Client: A tryptophan stands out on a helix near the start of my target, the putative bacterial methyltransferase YcgJ. How does my minibinder sit against it and the surrounding surface?

Target sequence: MGKWAPWYDALMTVLTIGREKKLRHLEIELSRIRPGDSVLEIGCGTGTLTLAAKEHAGSGRVAGIDIAPEMVARAQKKAVRKGVDVSFTEGSIAAIPFPDKSFDVVMCSFMIFHMPDDVQKAGIAEISRVLKQGGHLFIFDAVSLDPLVPVLKENAFTGIEPGNIKFIYMAISYLRAQRT

Starting binder: SERLRRRALKAFREAVQSEAGYQFMKNFLKVLRRQKEEAEGEDLSAEAKAVLDIIDELNEEMKKEERRRAQ

This is the structural model for those sequences.
Amino acid sequence: MGKWAPWYDALMTVLTIGREKKLRHLEIELSRIRPGDSVLEIGCGTGTLTLAAKEHAGSGRVAGIDIAPEMVARAQKKAVRKGVDVSFTEGSIAAIPFPDKSFDVVMCSFMIFHMPDDVQKAGIAEISRVLKQGGHLFIFDAVSLDPLVPVLKENAFTGIEPGNIKFIYMAISYLRAQRT
Amino acid sequence: SERLRRRALKAFREAVQSEAGYQFMKNFLKVLRRQKEEAEGEDLSAEAKAVLDIIDELNEEMKKEERRRAQ
Repeated sequence: MGKWAPWYDALMTVLTIGREKKLRHLEIELSRIRPGDSVLEIGCGTGTLTLAAKEHAGSGRVAGIDIAPEMVARAQKKAVRKGVDVSFTEGSIAAIPFPDKSFDVVMCSFMIFHMPDDVQKAGIAEISRVLKQGGHLFIFDAVSLDPLVPVLKENAFTGIEPGNIKFIYMAISYLRAQRT
Repeated sequence: SERLRRRALKAFREAVQSEAGYQFMKNFLKVLRRQKEEAEGEDLSAEAKAVLDIIDELNEEMKKEERRRAQ
């Protein structure tokens, strides 16, 4: 848990052939973050995608949470070093430490493949809670997202827009879903 | 390349030092195996093929680790 950060970044560098930054910018493009948006990333890891989101959100509030305190510490250190105004907090997808209706966009990247069904369901409910009306969820993962569609519908999501991309050798699924 | 290979193996060894890292790697390597199978027959760059070979090697390392833990 607390020993994830150094090996995870190295692994992502290898698997993306040094193109992790390009992958993260593609995620930002697909996420439809707008200047001024308040954005939350769940499972922020060492903060690479969170920082990329801040570039697009501009003046908007950007936050990241991760259950691993060592990840949060490294993400915060990276943000300070780069002078980027992003907050990082220890938190679970099943108990997101923010008030109702806090964010315009919530992002969940490469988390679904690792979560049991009950955690996924609790997480979708919490994401629904922290999203503003008219905000949206963006999910990006290396597994099918089809099983999430019924759960999203049960939790006040509509306008579900699935998609697929190929990145190098990776087949990636994504979706956007609007909070009613 | 050999540099990418060494980095991947080092990352694997570090990850499996904890139960959480081991479980993440086990699940992640299952996904990567499927990604490799789905990429089979595609016109991949030499670099991409090298990464797929690294994925095979990580899967072999996972088998060794699973056997070690099953003791």

Consultant: That is the target's W7, part of a largely hydrophobic site that includes L11, L15, F113 and Y169. Your binder's helix 1 lies along W7 and V14, helix 2 runs from W4 past F113 to A171, and helix 3 covers I17 and Y169. All structures and effects here are computational predictions judged at the interface, not measurements.

Client: What does A39V do in binder helix 2?

Consultant: It is predicted to weaken binding. Valine, like alanine, only grazes the target's K166 and Y169, while binder L44 loses its packing against Y169. The branched side chain may disturb the nearby loop without adding a useful contact.

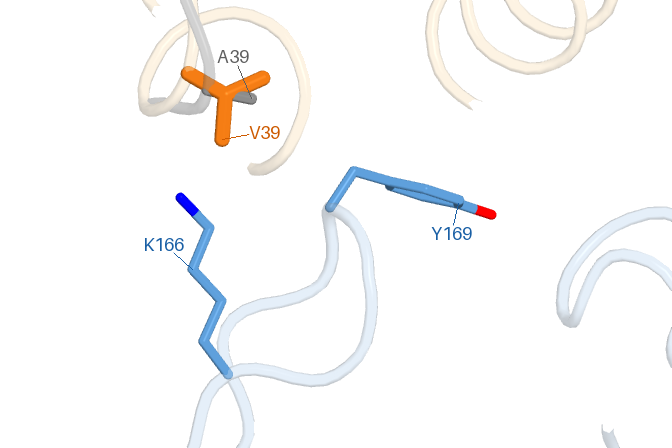
Binder substitution A39V near target K166 and Y169, with the old side chain gray, the new one orange and target residues blue. The close-ups each come from a single predicted structure, whose polar contacts are dashed; only those that persist from model to model count as bonds in the text.

Client: And the same exchange in helix 1, A15V?

Consultant: This mutant is predicted to bind more weakly. Valine keeps alanine's contact with target W7 and also reaches W4, but binder F24 and M25 both come off W7. The extra bulk probably changes how the two helices fit around that ring.

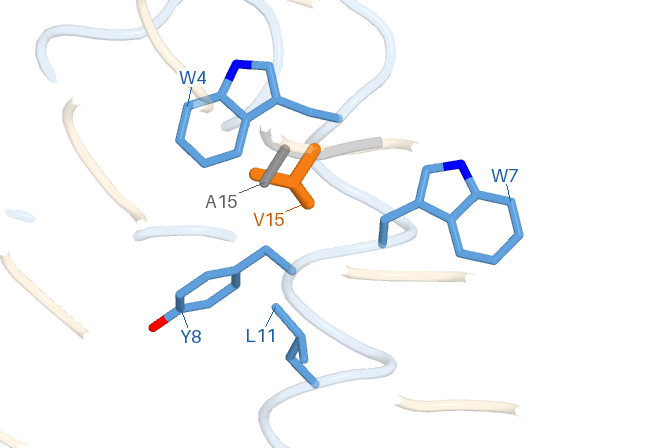
A15V beside target W4, W7, Y8 and L11.

Client: What about E42D, in the binder's loop?

Consultant: Predicted binding is essentially unchanged. Aspartate is shorter than glutamate but carries the same charge, and it still forms the salt bridge with target K166. The starting design remains the parent sequence.

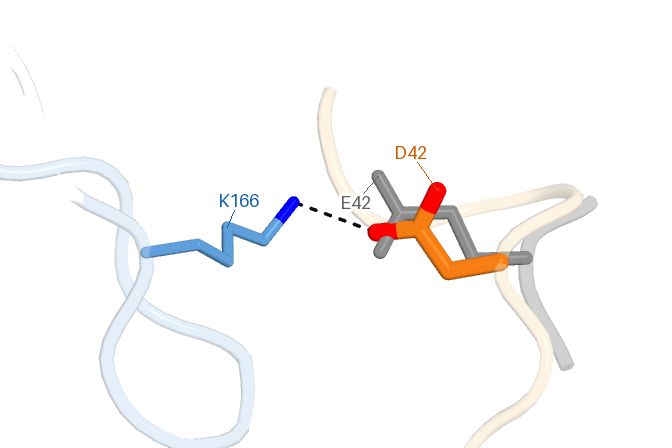
E42D with target K166.

Client: How does L52W fare in helix 3?

Consultant: It is predicted to destabilize the complex. Tryptophan rests against target Y169 as leucine does, but other packing is lost: binder L44 leaves Y169, L32 leaves target L15, and Q35 leaves target M170. The large ring seems to displace its neighbors.

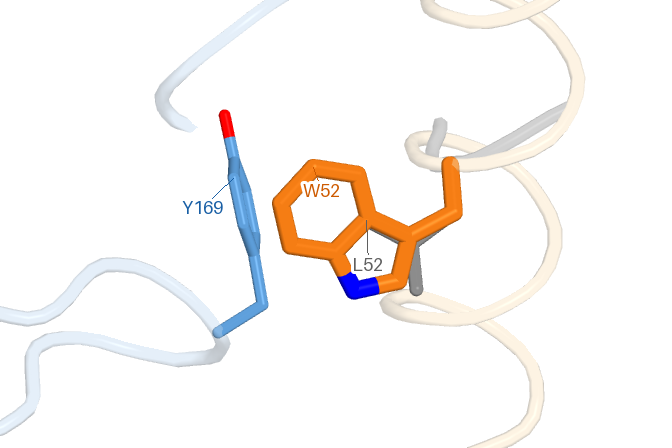
L52W against target Y169.

Client: Suppose it comes with a helix 1 substitution, as R7L/L52W?

Consultant: The pair is computed to be unfavorable relative to the parent sequence. Binder R7 touches target T13, whereas leucine spreads over A10, T13 and V14. However, the packing lost with L52W alone is missing here too. The tryptophan is the likely burden, and the value of R7L by itself stays open.

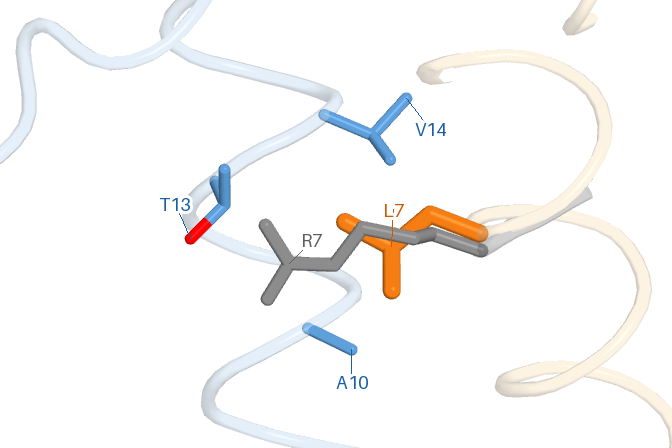
R7L beside target A10, T13 and V14.

Client: What happens with A11G in helix 1?

Consultant: Predicted binding is much weaker. The methyl group of binder A11 sits against target W7, and glycine hardly reaches the ring. Binder A15 also slips from W7 toward W4. Glycine both removes a close hydrophobic contact and makes a helix more flexible, and either could contribute.

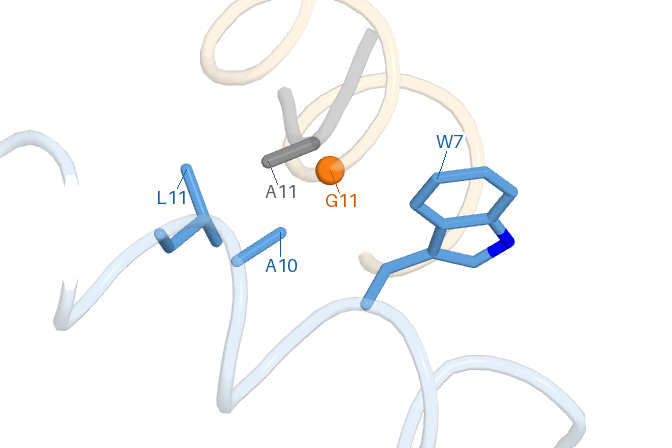
A11G near target W7, A10 and L11.

Client: And F28L, in helix 2?

Consultant: That substitution is predicted to strengthen binding. Leucine meets the same target residues as phenylalanine, namely L11, L15 and F113, and binder M25 loses its contact with target W7, so the contacts alone don't explain the gain. A smaller aliphatic side chain may simply fit this hydrophobic patch more comfortably. The F28L mutant becomes the parent sequence.

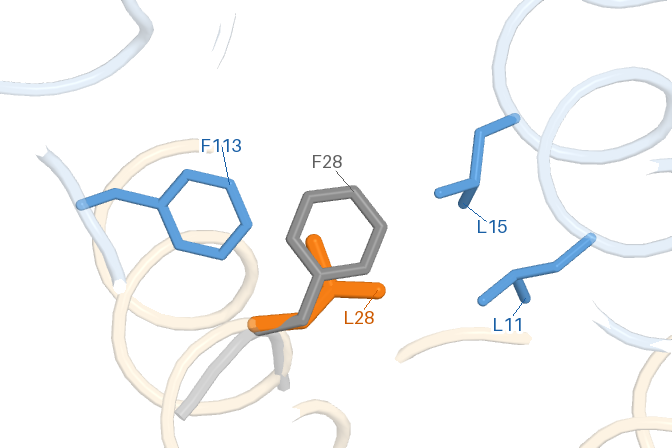
F28L among target L11, L15 and F113.

Client: On that background, what does R7S/A11F do in helix 1?

Consultant: It is predicted to bind more weakly. Serine only brushes target A10 and V14, giving up arginine's packing on A10 and T13. Phenylalanine extends beyond target W7 to W4, Y8 and L11, but binder F24 loses W7 and Y8. The new ring may be competing for the space F24 uses, though the effects of the two substitutions can't be separated.

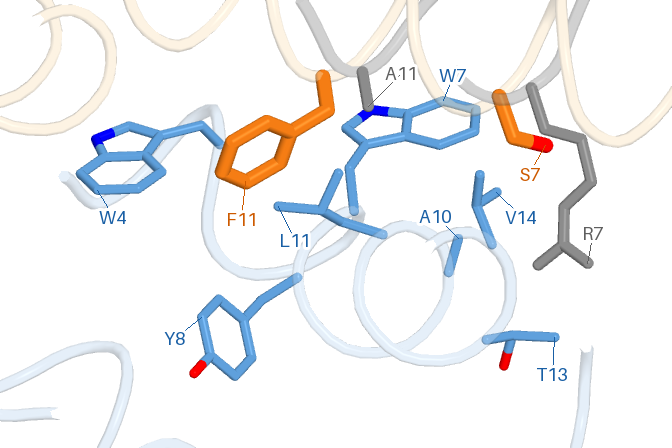
A11F and R7S with target W4, W7, Y8, A10, L11, T13 and V14.

Client: What about E38K/E47A, in helices 2 and 3?

Consultant: The pair is computed to be roughly neutral, and the parent sequence stays. Binder position 38 has only a glancing contact with target A171, whichever charge it carries. Alanine at 47 still packs against target I17 but gives up the salt bridge with R19. That bridge appears dispensable, at least alongside E38K.

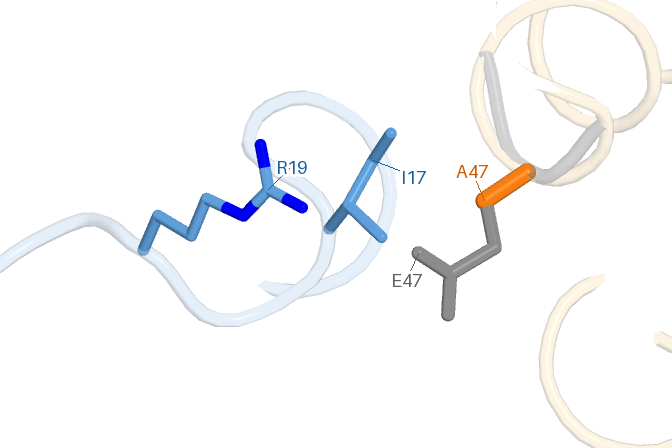
E47A near target I17 and R19.

Client: How does N27P do in helix 2?

Consultant: It is predicted to destabilize the complex. Proline keeps asparagine's contacts with target F113 and H114, yet binder A15 and F24 lose their hold on target W7. Proline lacks the backbone NH needed for a helical hydrogen bond, so it may distort the helix that positions F24.

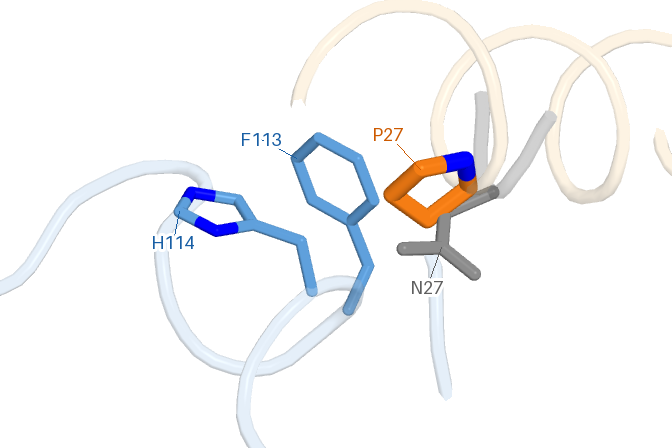
N27P beside target F113 and H114.

Client: And N27V/A48W, in helices 2 and 3?

Consultant: Predicted binding is weaker. Valine at 27 also retains target F113 and H114. Alanine at 48 lies just at the edge of target I17, I168 and Y169, whereas tryptophan presses on all of them and reaches T16 and R19. Meanwhile binder L28 loses target L15, and binder L44 loses Y169. Crowding by tryptophan is plausible, but valine is a poor helix former and could share the blame.

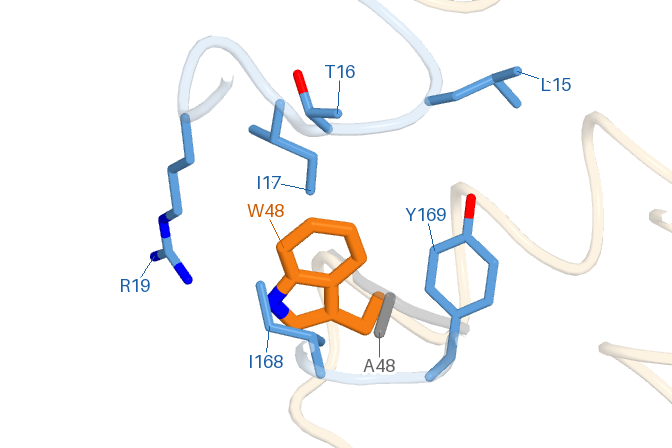
A48W among target L15, T16, I17, R19, I168 and Y169.

Client: Back in the loop, what does E42L do?

Consultant: Predicted binding stays about the same, so the parent sequence keeps E42. Leucine cannot form the salt bridge with target K166 and scarcely touches it. Together with E42D, this suggests that the charge pair adds little, perhaps because water competes for both partners.

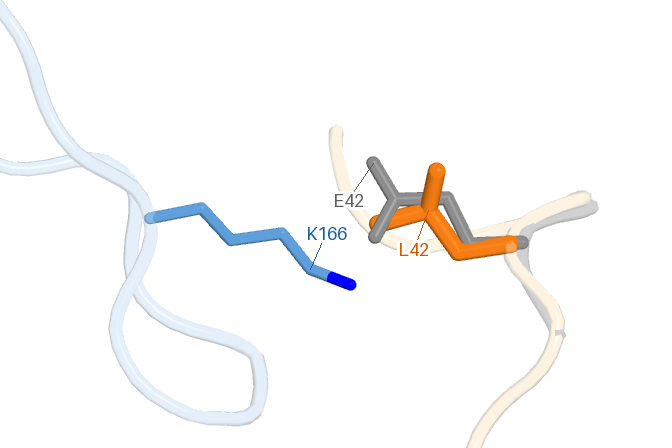
E42L with target K166.

Client: What about E47I/L52I in helix 3?

Consultant: This mutant is predicted to bind far more weakly. Isoleucine at 47 keeps target I17 and loses the bridge to R19. Isoleucine at 52 still meets target Y169, but binder L44 no longer does. Since E38K/E47A drops the same bridge with little effect, charge is unlikely to be the whole explanation. Branching close to the backbone may upset the packing of helix 3, at either position or both.

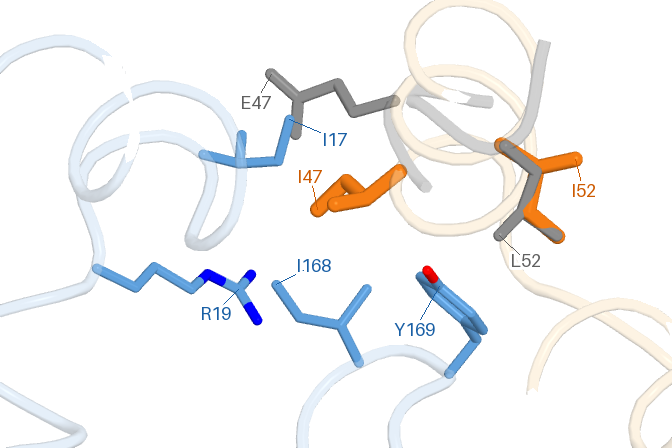
E47I and L52I with target I17, R19, I168 and Y169.

Client: And A11L/Q35E, in helices 1 and 2?

Consultant: It is computed to be strongly unfavorable. Leucine at 11 adds target A10 and L11 to its W7 contact, but binder R7, A8 and E14 lose target T13, V14 and W7, respectively. Glutamate at 35 keeps its packing on target M170 and A171 and the hydrogen bond to the A171 backbone, but loses the one to the A142 backbone, which binder R34 takes up. Glutamine's amide can donate a hydrogen bond, while a carboxylate cannot. Either that difference or crowding in helix 1 could be responsible.

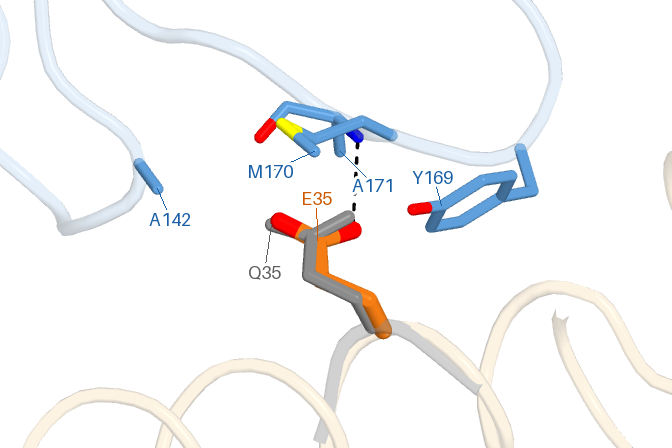
Q35E near target A142, Y169, M170 and A171.

Client: What does R7M/S45E do, in helix 1 and the loop?

Consultant: The pair is predicted to stabilize the complex. Methionine keeps arginine's packing on target A10 and T13 without the positive charge. Serine at 45 has no lasting target contact, whereas glutamate forms a salt bridge with target R19, alongside binder E47. The gain comes despite binder M25 leaving target L11 and binder V51 leaving target L15. Either substitution could account for it, and both enter the parent sequence.

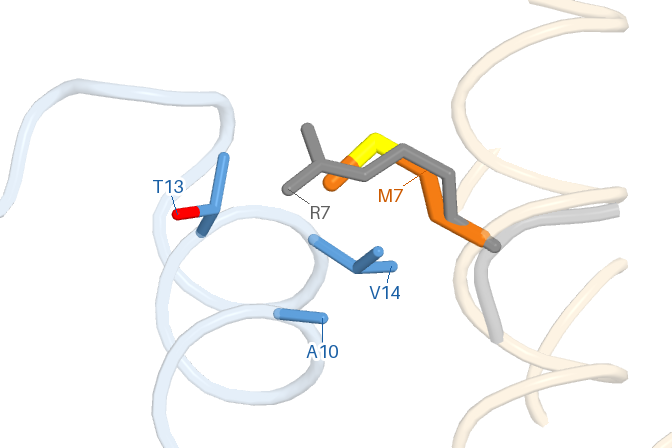
R7M beside target A10, T13 and V14.

Client: Which design comes out best overall?

Consultant: The one carrying R7M/F28L/S45E. It is predicted to bind more tightly than the starting design, and its interface is modelled with confidence.

Final binder: SERLRRMALKAFREAVQSEAGYQFMKNLLKVLRRQKEEAEGEDLEAEAKAVLDIIDELNEEMKKEERRRAQ

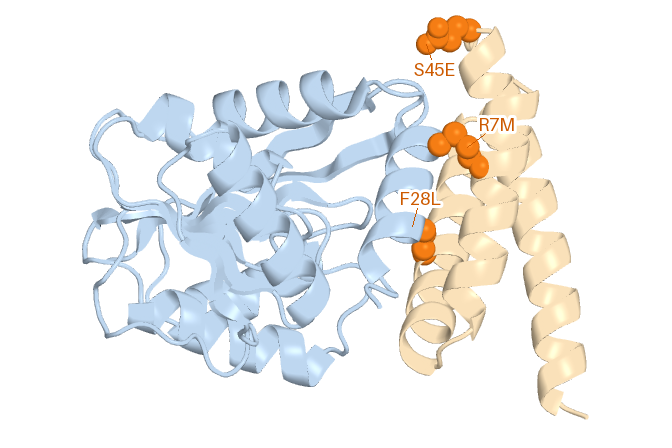
The final complex, with the target pale blue, the binder pale orange and the side chains that differ from the start as orange spheres.

Client: So what does this target want from a binder?

Consultant: The predictions favor a close hydrophobic fit over added bulk. Around target W7, they favor alanine at binder positions 11 and 15, leaving room for binder F24 among the target's aromatic residues. Against target L11, L15 and F113, leucine at binder 28 is preferred to phenylalanine. Binder L44 and L52 are best kept against target Y169, since every mutant that loses the L44 contact is predicted to bind more weakly. Binder Q35 is worth retaining for its hydrogen bonds to the target backbone, though its substitution is only seen in a pair.

Charge is more negotiable. The salt bridges from binder 42 and 47 seem optional, while methionine at 7 and glutamate at 45 are favored as a combination. The predictions argue against glycine at binder 11, proline at 27, valine at 15 or 39 and tryptophan at 52, and more tentatively against large side chains at 11 or 48. At this site, a side chain that touches more of the target often does so at the expense of its neighbors' contacts.